Q: The target is a Rho-GAP domain-containing protein from unclassified Armatimonadota, possibly just one domain of it.

Target sequence: MTLRRLLDEQLSPLIATELRNEGYDAVSVHALNLAGQPDPIVFGIAPKEGRVVVTQDFDFNALQQLSRLSSEGVILLRANQPSTKTLLALLRRFLREHGETSMRGRVASVGSTTRFHPSL

Starting minibinder: SLLEDLLKEAKQIDRIYDQLAEILEAQKSPDWKDDLGIINFWMLKWIPKKAKKIAKDSPEYRRVRRRLKRVSRRGMRALYRRIKRAARRRASQ

Structure prediction before any mutation:
């Protein structure tokens, strides 16, 4: 099953474009007119569209609380030097390694290693 | 103008709370009080950012922030009442 994604405002729309070029169903909050909306709106709308939220630059404890609104799951990208290229590389690696893993009810912290909460 | 932008954002805040009500009603969470607490926390973080965008270099920043915060509190109270009512209906079924 192809993982449907909603990319947070802080992520470049180019990431969604590149993922779509690779056959993934990915959209940015900009394409959905959700840029500038409060996080509860973005996270609450994602499961209504069957989408996993992809985000960066979040305190993990705060994200754990907010993820209660995103039942389809959340992917947190953790890059030391975030750029479109590095973030896309992290997401591509995650998809290669865990593309068939269910994200329902989970947060995946994706950095040098990948950790799931709750654990797989 | 600043006043027009402020009125526009106040209207948008009302729409945000309407959308949040629809989201929470659809989720039917037994932990809706916790969900409302999370929403309140993130709305309070969001209001200063919005006020800064509206009043960027204006000395009116604090006045805009206080006004938007008041609008948000009103919306949050209405959301609380609506979700509480929905939860009571579910409990009676």
């Amino acid at each position: 099953m192809t993982l449907r994604r909603l990319l947070d405002e802080q992520l470049s729309p180019l990431i969604a474009t590149e993922l779509r070029n690779e056959g993934y169903d990915a959209v940015s909050v900009h394409a959905l007119n959700l840029a500038g909306q409060p996080d509860p709106i973005v996270f609450g709308i994602a499961p209504k569209e069957g989408r996993v939220v992809v985000t960066q630059d979040f305190d993990f404890n705060a994200l754990q609380q907010l993820s209660r609104l995103s039942s389809e799951g959340v992917i947190l990208l953790r890059a030391n030097q975030p750029s479109t290229k590095t973030l896309l590389a992290l997401l591509r690696r995650f998809l290669r390694e865990h593309g068939e893993t269910s994200m329902r009810g989970r947060v995946a912290s994706v950095g040098s290693t990948t950790r799931f909460h709750p654990s797989l | 103008s600043l006043l027009e932008d402020l009125l526009k954002e106040a209207k948008q805040i009302d729409r945000i709370y309407d959308q949040l009500a629809e989201i929470l009603e659809a989720q039917k969470s037994p932990d809706w009080k916790d969900d409302l607490g999370i929403i309140n926390f993130w709305m309070l973080k969001w209001i200063p950012k919005k006020a800064k965008k509206i009043a960027k270099d204006s000395p009116e920043y604090r006045r805009v922030r206080r006004r938007l915060k008041r609008v948000s509190r009103r919306g949050m109270r209405a959301l609380y009442r609506r979700i509480k009512r929905a939860a009571r209906r579910r409990a009676s079924q």

A: All structures and outcomes here are computed predictions, with nothing measured.

Q: In helix 2, binder Trp42 packs against target Asp39, Pro40, Phe58, Ala62 and Leu66, while binder Lys50 grazes target Gly36. What's the predicted binding outcome of W42V/K50S?

A: A large reduction, with no reliable pose. Valine is probably too small to span that mostly hydrophobic patch, though K50S may contribute.

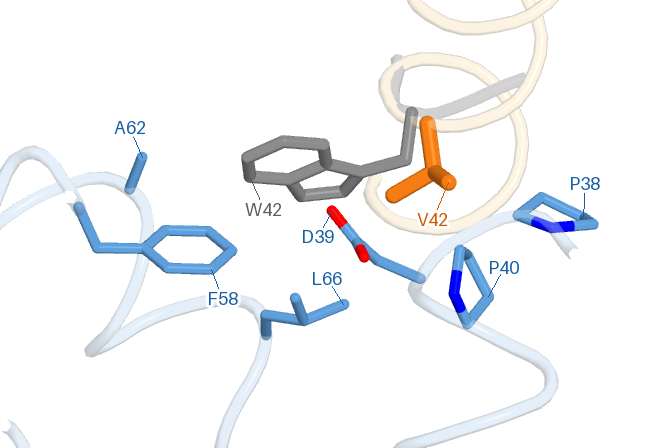
W42V overlaid on the earlier pose near target Pro40, Phe58 and Leu66, with the old side chain gray, the new orange and target residues blue. Each close-up shows one of several predicted models, with close polar atoms joined by dashes; only those that persist from model to model count as bonds in the text.

Q: Binder Ile23, in helix 1, rests on target Gly44, and Lys50 brushes target Gly36. Classify I23V/K50E as affinity-enhancing, affinity-reducing or neutral.

A: Strongly affinity-reducing in the prediction, which finds no convincing complex. Shortening Ile23 could leave a gap over the glycine, but the charge reversal may also matter.

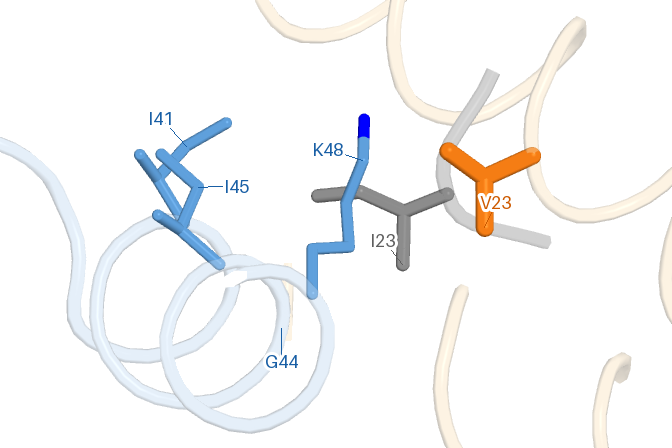
I23V overlaid on the earlier pose near target Gly44.

Q: In helix 1, binder Leu20 contacts target Pro40 and Ile41, and binder Gln27 hydrogen-bonds to the target's Leu69 backbone. Tell me if L20M/Q27Y compromises binding.

A: Yes, predicted binding suffers badly, and placement becomes uncertain. Tyrosine may be unable to reproduce glutamine's hydrogen bond, and flexible methionine may pack less snugly.

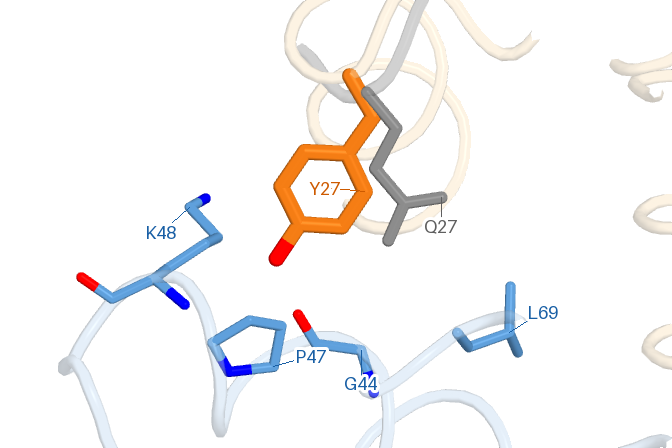
Q27Y overlaid on the earlier pose near target Leu69.

Q: Binder Ile16, in helix 1, covers target Pro38 and Ile41; binder Asp34, in helix 2, skims target Arg68. What's the expected outcome of I16K/D34N?

A: A steep reduction, without a dependable pose. Putting a charge against those nonpolar residues is a plausible cause.

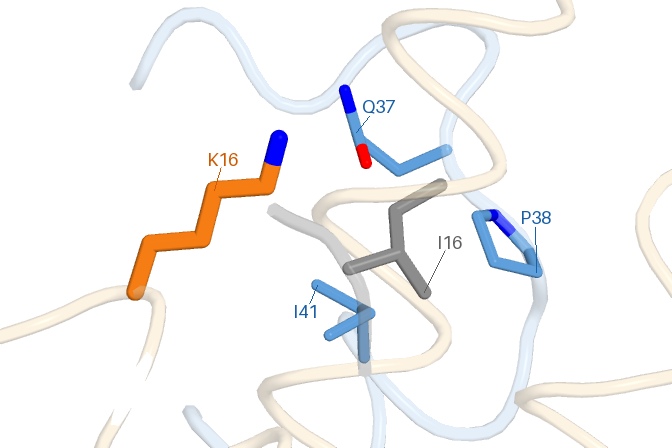
I16K overlaid on the earlier pose near target Pro38 and Ile41.

Q: The binder's loop residue Ser29 grazes target Arg68. Its Trp46, in helix 2, hydrogen-bonds to the target's Gly36 backbone and packs against Gln37 and Pro38. How would you classify S29E/W46V?

A: Sharply affinity-reducing, as modelled, with no settled pose. Valine lacks tryptophan's broad ring and hydrogen-bond donor, which may explain it.

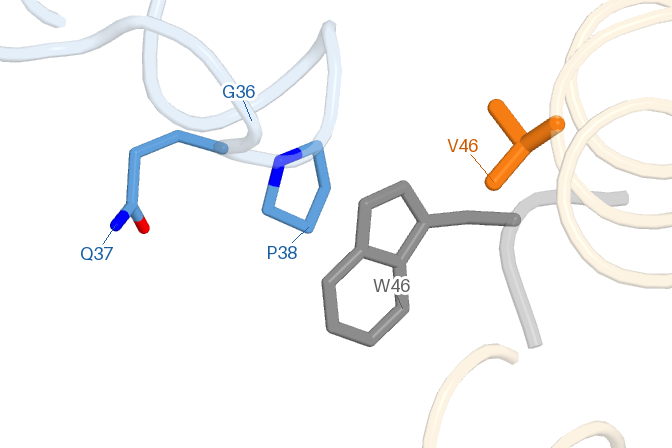
W46V beside target Gly36, Gln37 and Pro38.

Q: Binder Gln12, in helix 1, only brushes target Gln37. Does Q12S/W46I, which also replaces that tryptophan, compromise binding?

A: Yes, severely: no trustworthy complex is predicted. Isoleucine is larger than valine but still offers no donor for target Gly36, a likely shared problem.

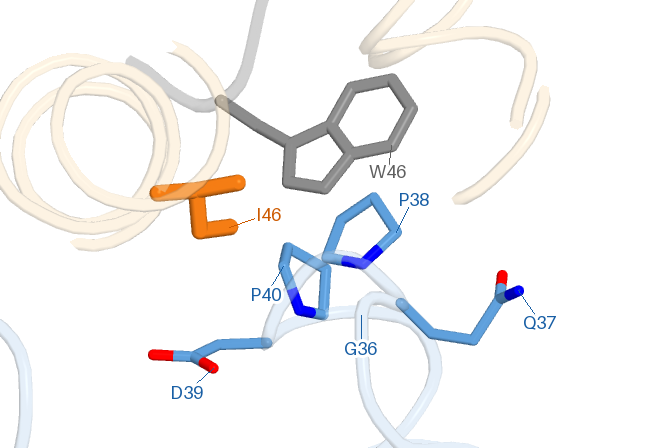
W46I beside target Gly36, Gln37 and Pro38.

Q: What's the outcome of L20F/K50L, replacing the binder's leucine on target Pro40 and Ile41 and its lysine near target Gly36?

A: A large predicted reduction. Phe20 keeps both contacts and, like binder Ile23, reaches target Ile45, while Leu50 makes no lasting contact. However, the binder loses Gln27's hydrogen bond, Asp31's salt bridge to target Arg68 and Ile39's packing on target Pro40. The bulkier ring may shift the helices.

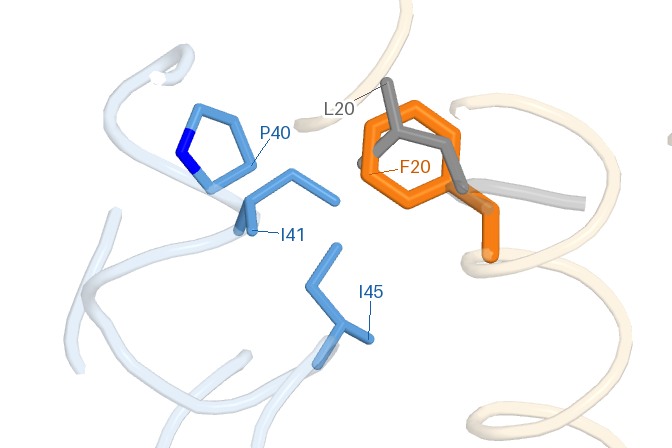
L20F beside target Pro40, Ile41 and Ile45.

Q: Binder Ile38, in helix 2, nestles against target Gln65, Leu66 and Arg68, and Ile16 covers target Pro38 and Ile41. Classify I16T/I38A.

A: Heavily affinity-reducing by prediction, leaving the pose unresolved. Both mutations remove hydrophobic surface, so either could be responsible.

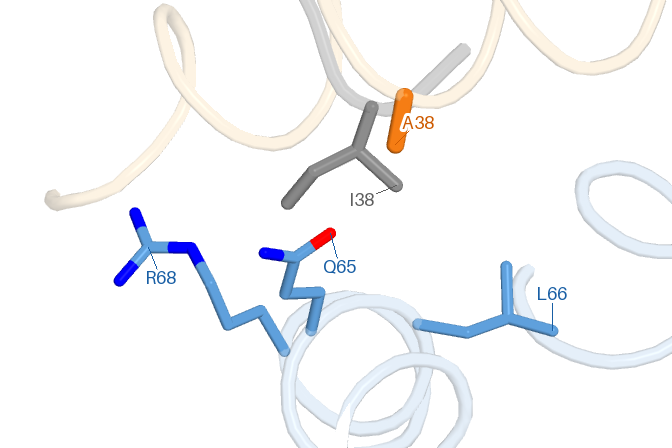
I38A overlaid on the earlier pose near target Gln65, Leu66 and Arg68.

Q: Binder Gln27 bonds to the target's Leu69 backbone, and Trp42 fills the patch around target Phe58. Tell me if Q27F/W42Y compromises binding.

A: Yes, greatly, with no credible pose predicted. Phenylalanine's side chain cannot make that bond, and tyrosine's hydroxyl may suit the hydrophobic patch poorly.

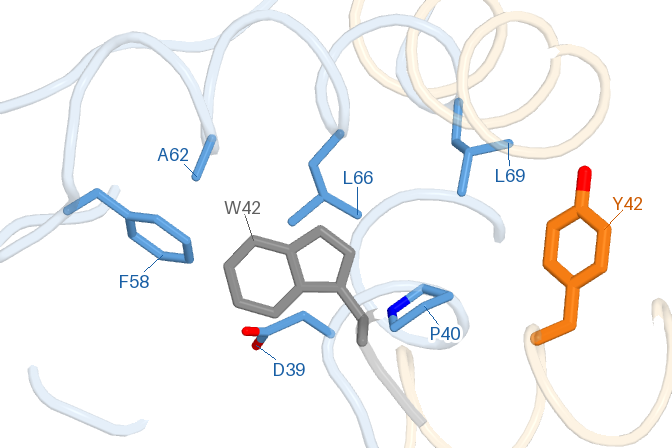
W42Y overlaid on the earlier pose near target Pro40, Phe58 and Leu66.

Q: In helix 1, binder Gln12 grazes target Gln37, and binder Gln19 leans on target Ile41. What's the outcome of Q12R/Q19R?

A: A predicted improvement, and this candidate becomes the running best. Arg12 has no stable contact, Arg19 stays on target Ile41, and binder Ile23 now touches Ile41 too. Tighter packing there may help, but neither mutation can be credited alone.

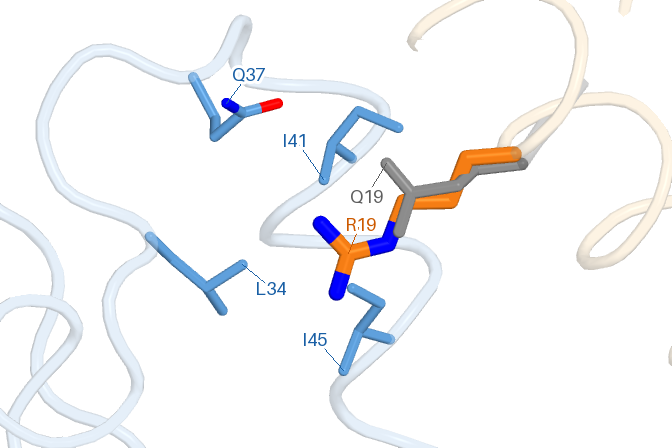
Q19R beside target Ile41 and Ile45.

Q: Binder Trp42 now contacts target Pro40, Phe58, Ala62 and Leu66, while binder Ser72, in helix 3, makes no regular contact. Classify W42F/S72Q.

A: Strongly affinity-reducing in the prediction, with no reliable placement. Phenylalanine remains aromatic and Ser72 lies outside the interface, so the contacts give no clear explanation.

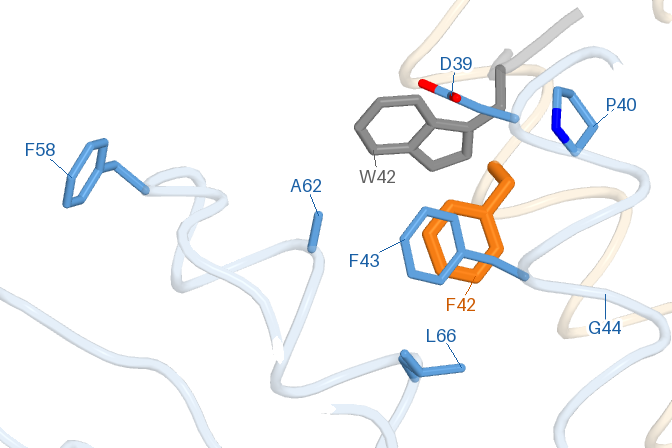
W42F beside target Pro40, Phe58, Ala62 and Leu66.

Q: Binder Arg19 lies on target Ile41, and Ile38 on target Gln65, Leu66 and Arg68. Does R19H/I38L compromise binding?

A: Yes, predicted binding falls steeply, and no clear pose emerges. Leucine's different branching might fit poorly, as might histidine's rigid ring.

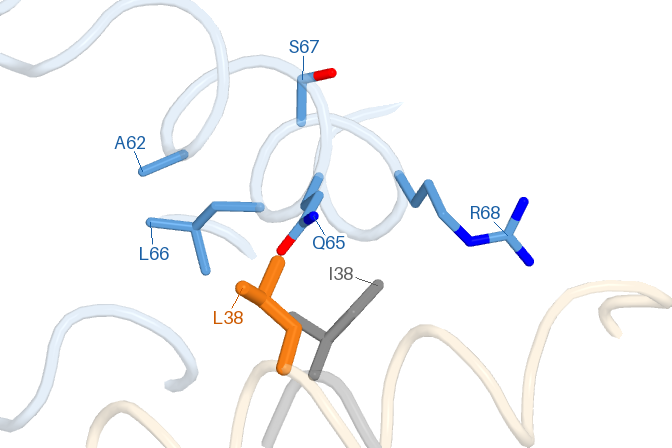
I38L overlaid on the earlier pose near target Gln65, Leu66 and Arg68.

Q: Binder Ser29 skims target Arg68, and Trp46 engages target Gly36 and Pro38. What's the outcome of S29D/W46M?

A: A large computed reduction, without a convincing complex. Methionine, like valine and isoleucine, lacks the ring and donor, suggesting these matter, although each replacement comes with another mutation.

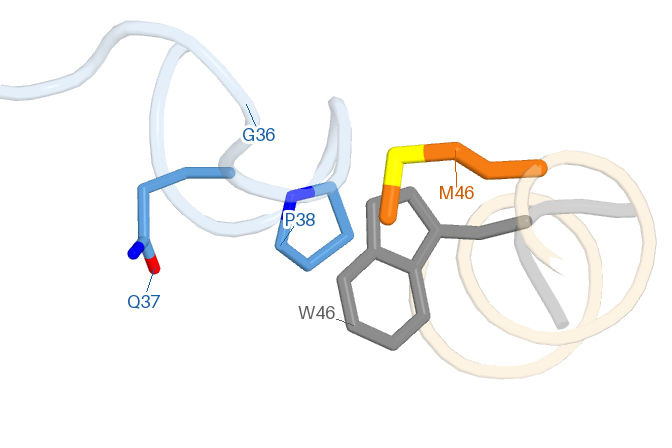
W46M overlaid on the earlier pose near target Gly36 and Pro38.

Q: Classify L20G/I38L, which changes the binder's leucine on target Pro40 and Ile41 and its isoleucine beside target Leu66.

A: Predicted to be severely affinity-reducing, with the pose undetermined. Glycine removes the side chain and tends to destabilize helices, so Leu38 need not be the cause.

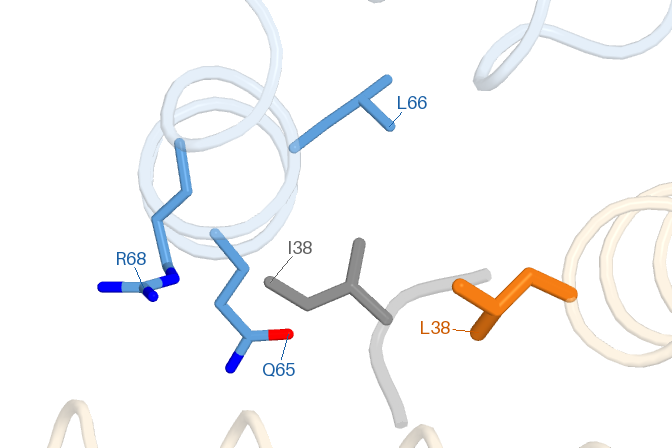
I38L overlaid on the earlier pose near target Gln65, Leu66 and Arg68.

Q: In helix 2, binder Phe41 has no lasting target contact, while neighboring Trp42 occupies the patch around target Phe58. Tell me if F41K/W42F compromises binding.

A: It doesn't; it strengthens predicted binding and becomes the running best. Lys41 hydrogen-bonds to target Gln65, and Phe42 retains target Pro40, Phe58, Ala62 and Leu66. The new bond plausibly helps. Since W42F fares so differently alongside S72Q, its accompanying mutation evidently matters.

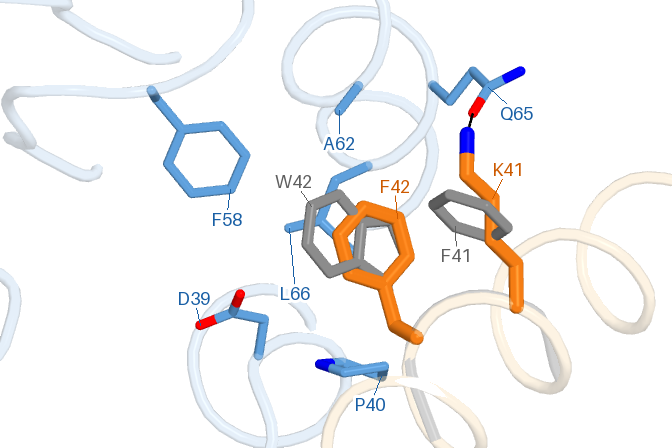
F41K/W42F beside target Phe58, Gln65 and Leu66.

Q: In helix 2, binder Asp34 grazes target Arg68, while binder Asp35 forms a salt bridge with it and touches target Leu69. What's the outcome of D34E/D35N?

A: No meaningful predicted shift, so the running best stands. Asn35 keeps the Leu69 contact but loses the bridge, while Glu34 packs against Arg68 and forms its own. One acid apparently substitutes for the other.

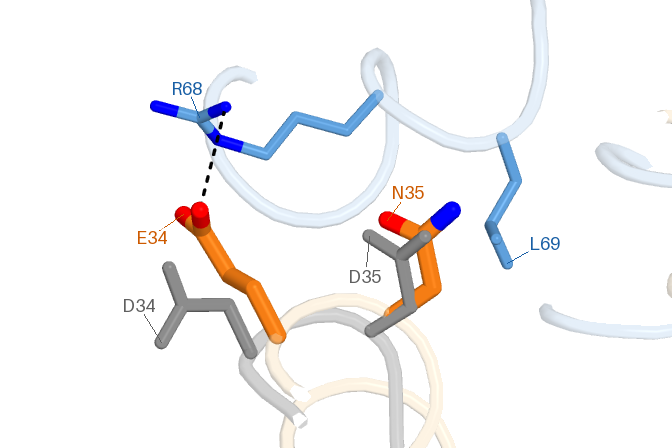
D34E/D35N beside target Arg68 and Leu69.

Q: Binder Gln27 bonds to the target's Leu69 backbone, and Ser29 brushes target Arg68. Classify Q27M/S29G.

A: Strongly affinity-reducing, as computed, with no dependable pose. Methionine resembles glutamine in size but lacks its amide, pointing to the hydrogen bond, though glycine could also loosen the loop.

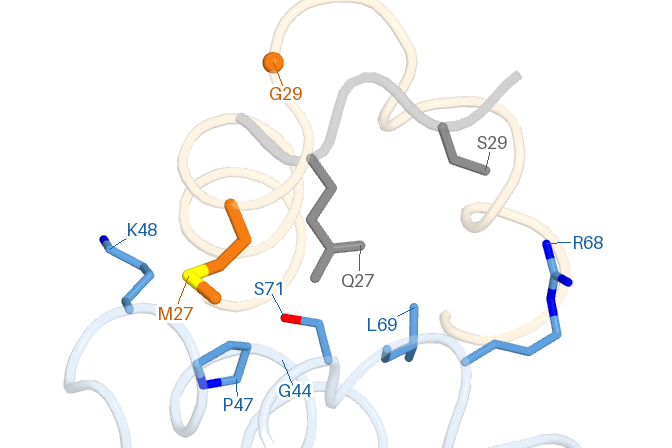
Q27M/S29G overlaid on the earlier pose near target Arg68 and Leu69.

Q: Does Q27K/F42W compromise binding? It replaces that same glutamine and the binder's phenylalanine on target Pro40, Phe58, Ala62 and Leu66.

A: Yes, predicted binding is weaker. Lys27 loses the backbone bond and only skims target Arg68 and Leu69. Trp42 gains packing and a hydrogen bond with target Asp39 but leaves Phe58. Tryptophan is tolerated in earlier designs, so Lys27 seems the likelier cause.

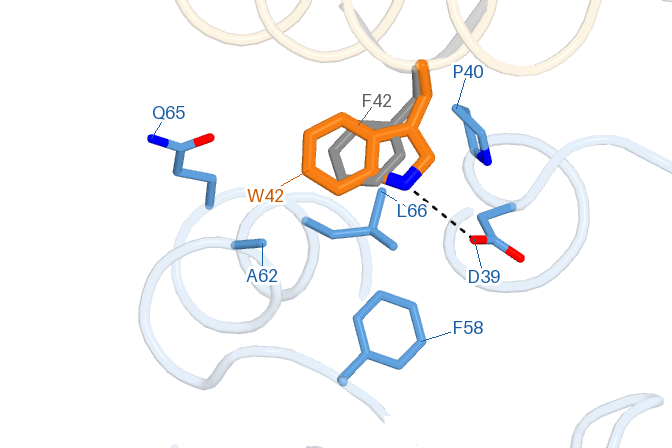
F42W beside target Asp39, Pro40 and Phe58.

Q: Binder Arg19 now lies across target Ile41 and Ile45, and Asp35 contacts target Arg68 and Leu69. What's the outcome of R19Q/D35N?

A: Little predicted change, and the running best stays. Gln19 keeps only Ile41, and Asn35 only Leu69, but binder Asp34 takes over the salt bridge to Arg68. That probably compensates, and arginine seems dispensable at position 19.

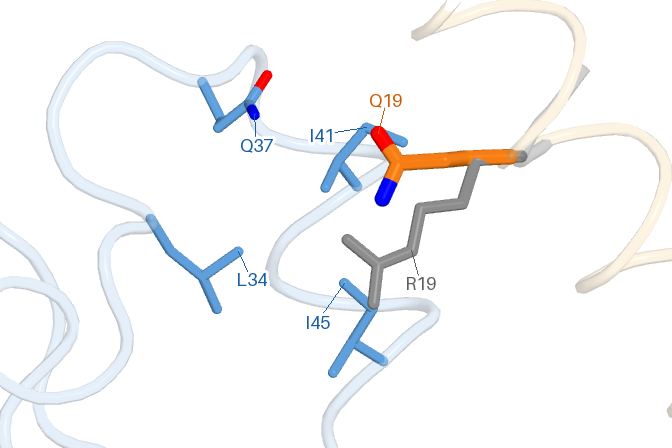
R19Q beside target Ile41 and Ile45.

Q: Which design is best overall?

A: The one carrying Q12R/Q19R/F41K/W42F, with a confidently modelled interface and better predicted binding than the start.

Its sequence: SLLEDLLKEAKRIDRIYDRLAEILEAQKSPDWKDDLGIINKFMLKWIPKKAKKIAKDSPEYRRVRRRLKRVSRRGMRALYRRIKRAARRRASQ

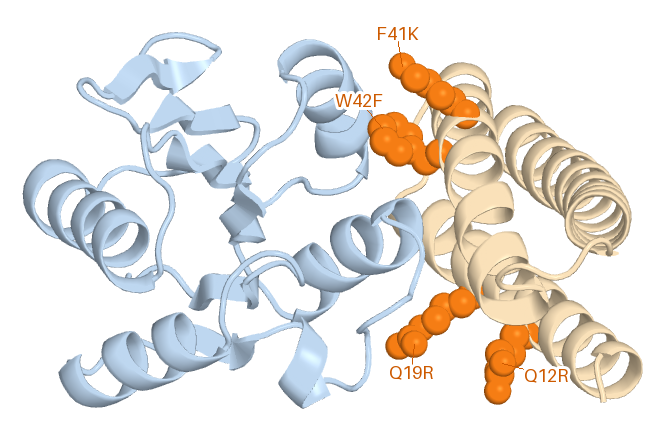
The whole final complex, with the target pale blue, the binder pale orange and side chains differing from the start as orange spheres.

Q: What does this target want from a binder?

A: The predictions favor a closely fitted hydrophobic face on two helices. In the binder's helix 1, Ile16, Leu20 and Ile23 cover target Pro38, Pro40, Ile41 and Gly44, with arginine or glutamine at 19 alongside. In helix 2, Ile39 and Met43 meet the target's prolines, Ile38 sits against target Leu66, and phenylalanine or tryptophan at 42 fills the neighboring patch.

Around that face, they favor hydrogen bonds from binder Trp46 to the target's Gly36 backbone, Gln27 to its Leu69 backbone and Lys41 to its Gln65, plus an acid at binder position 34 or 35 for target Arg68.

Because every candidate pairs two mutations, individual roles remain inferences. Still, the predictions argue against replacing binder Gln27 or Trp46, shrinking or charging the hydrophobic residues, and changing the shape of Leu20 or Ile38.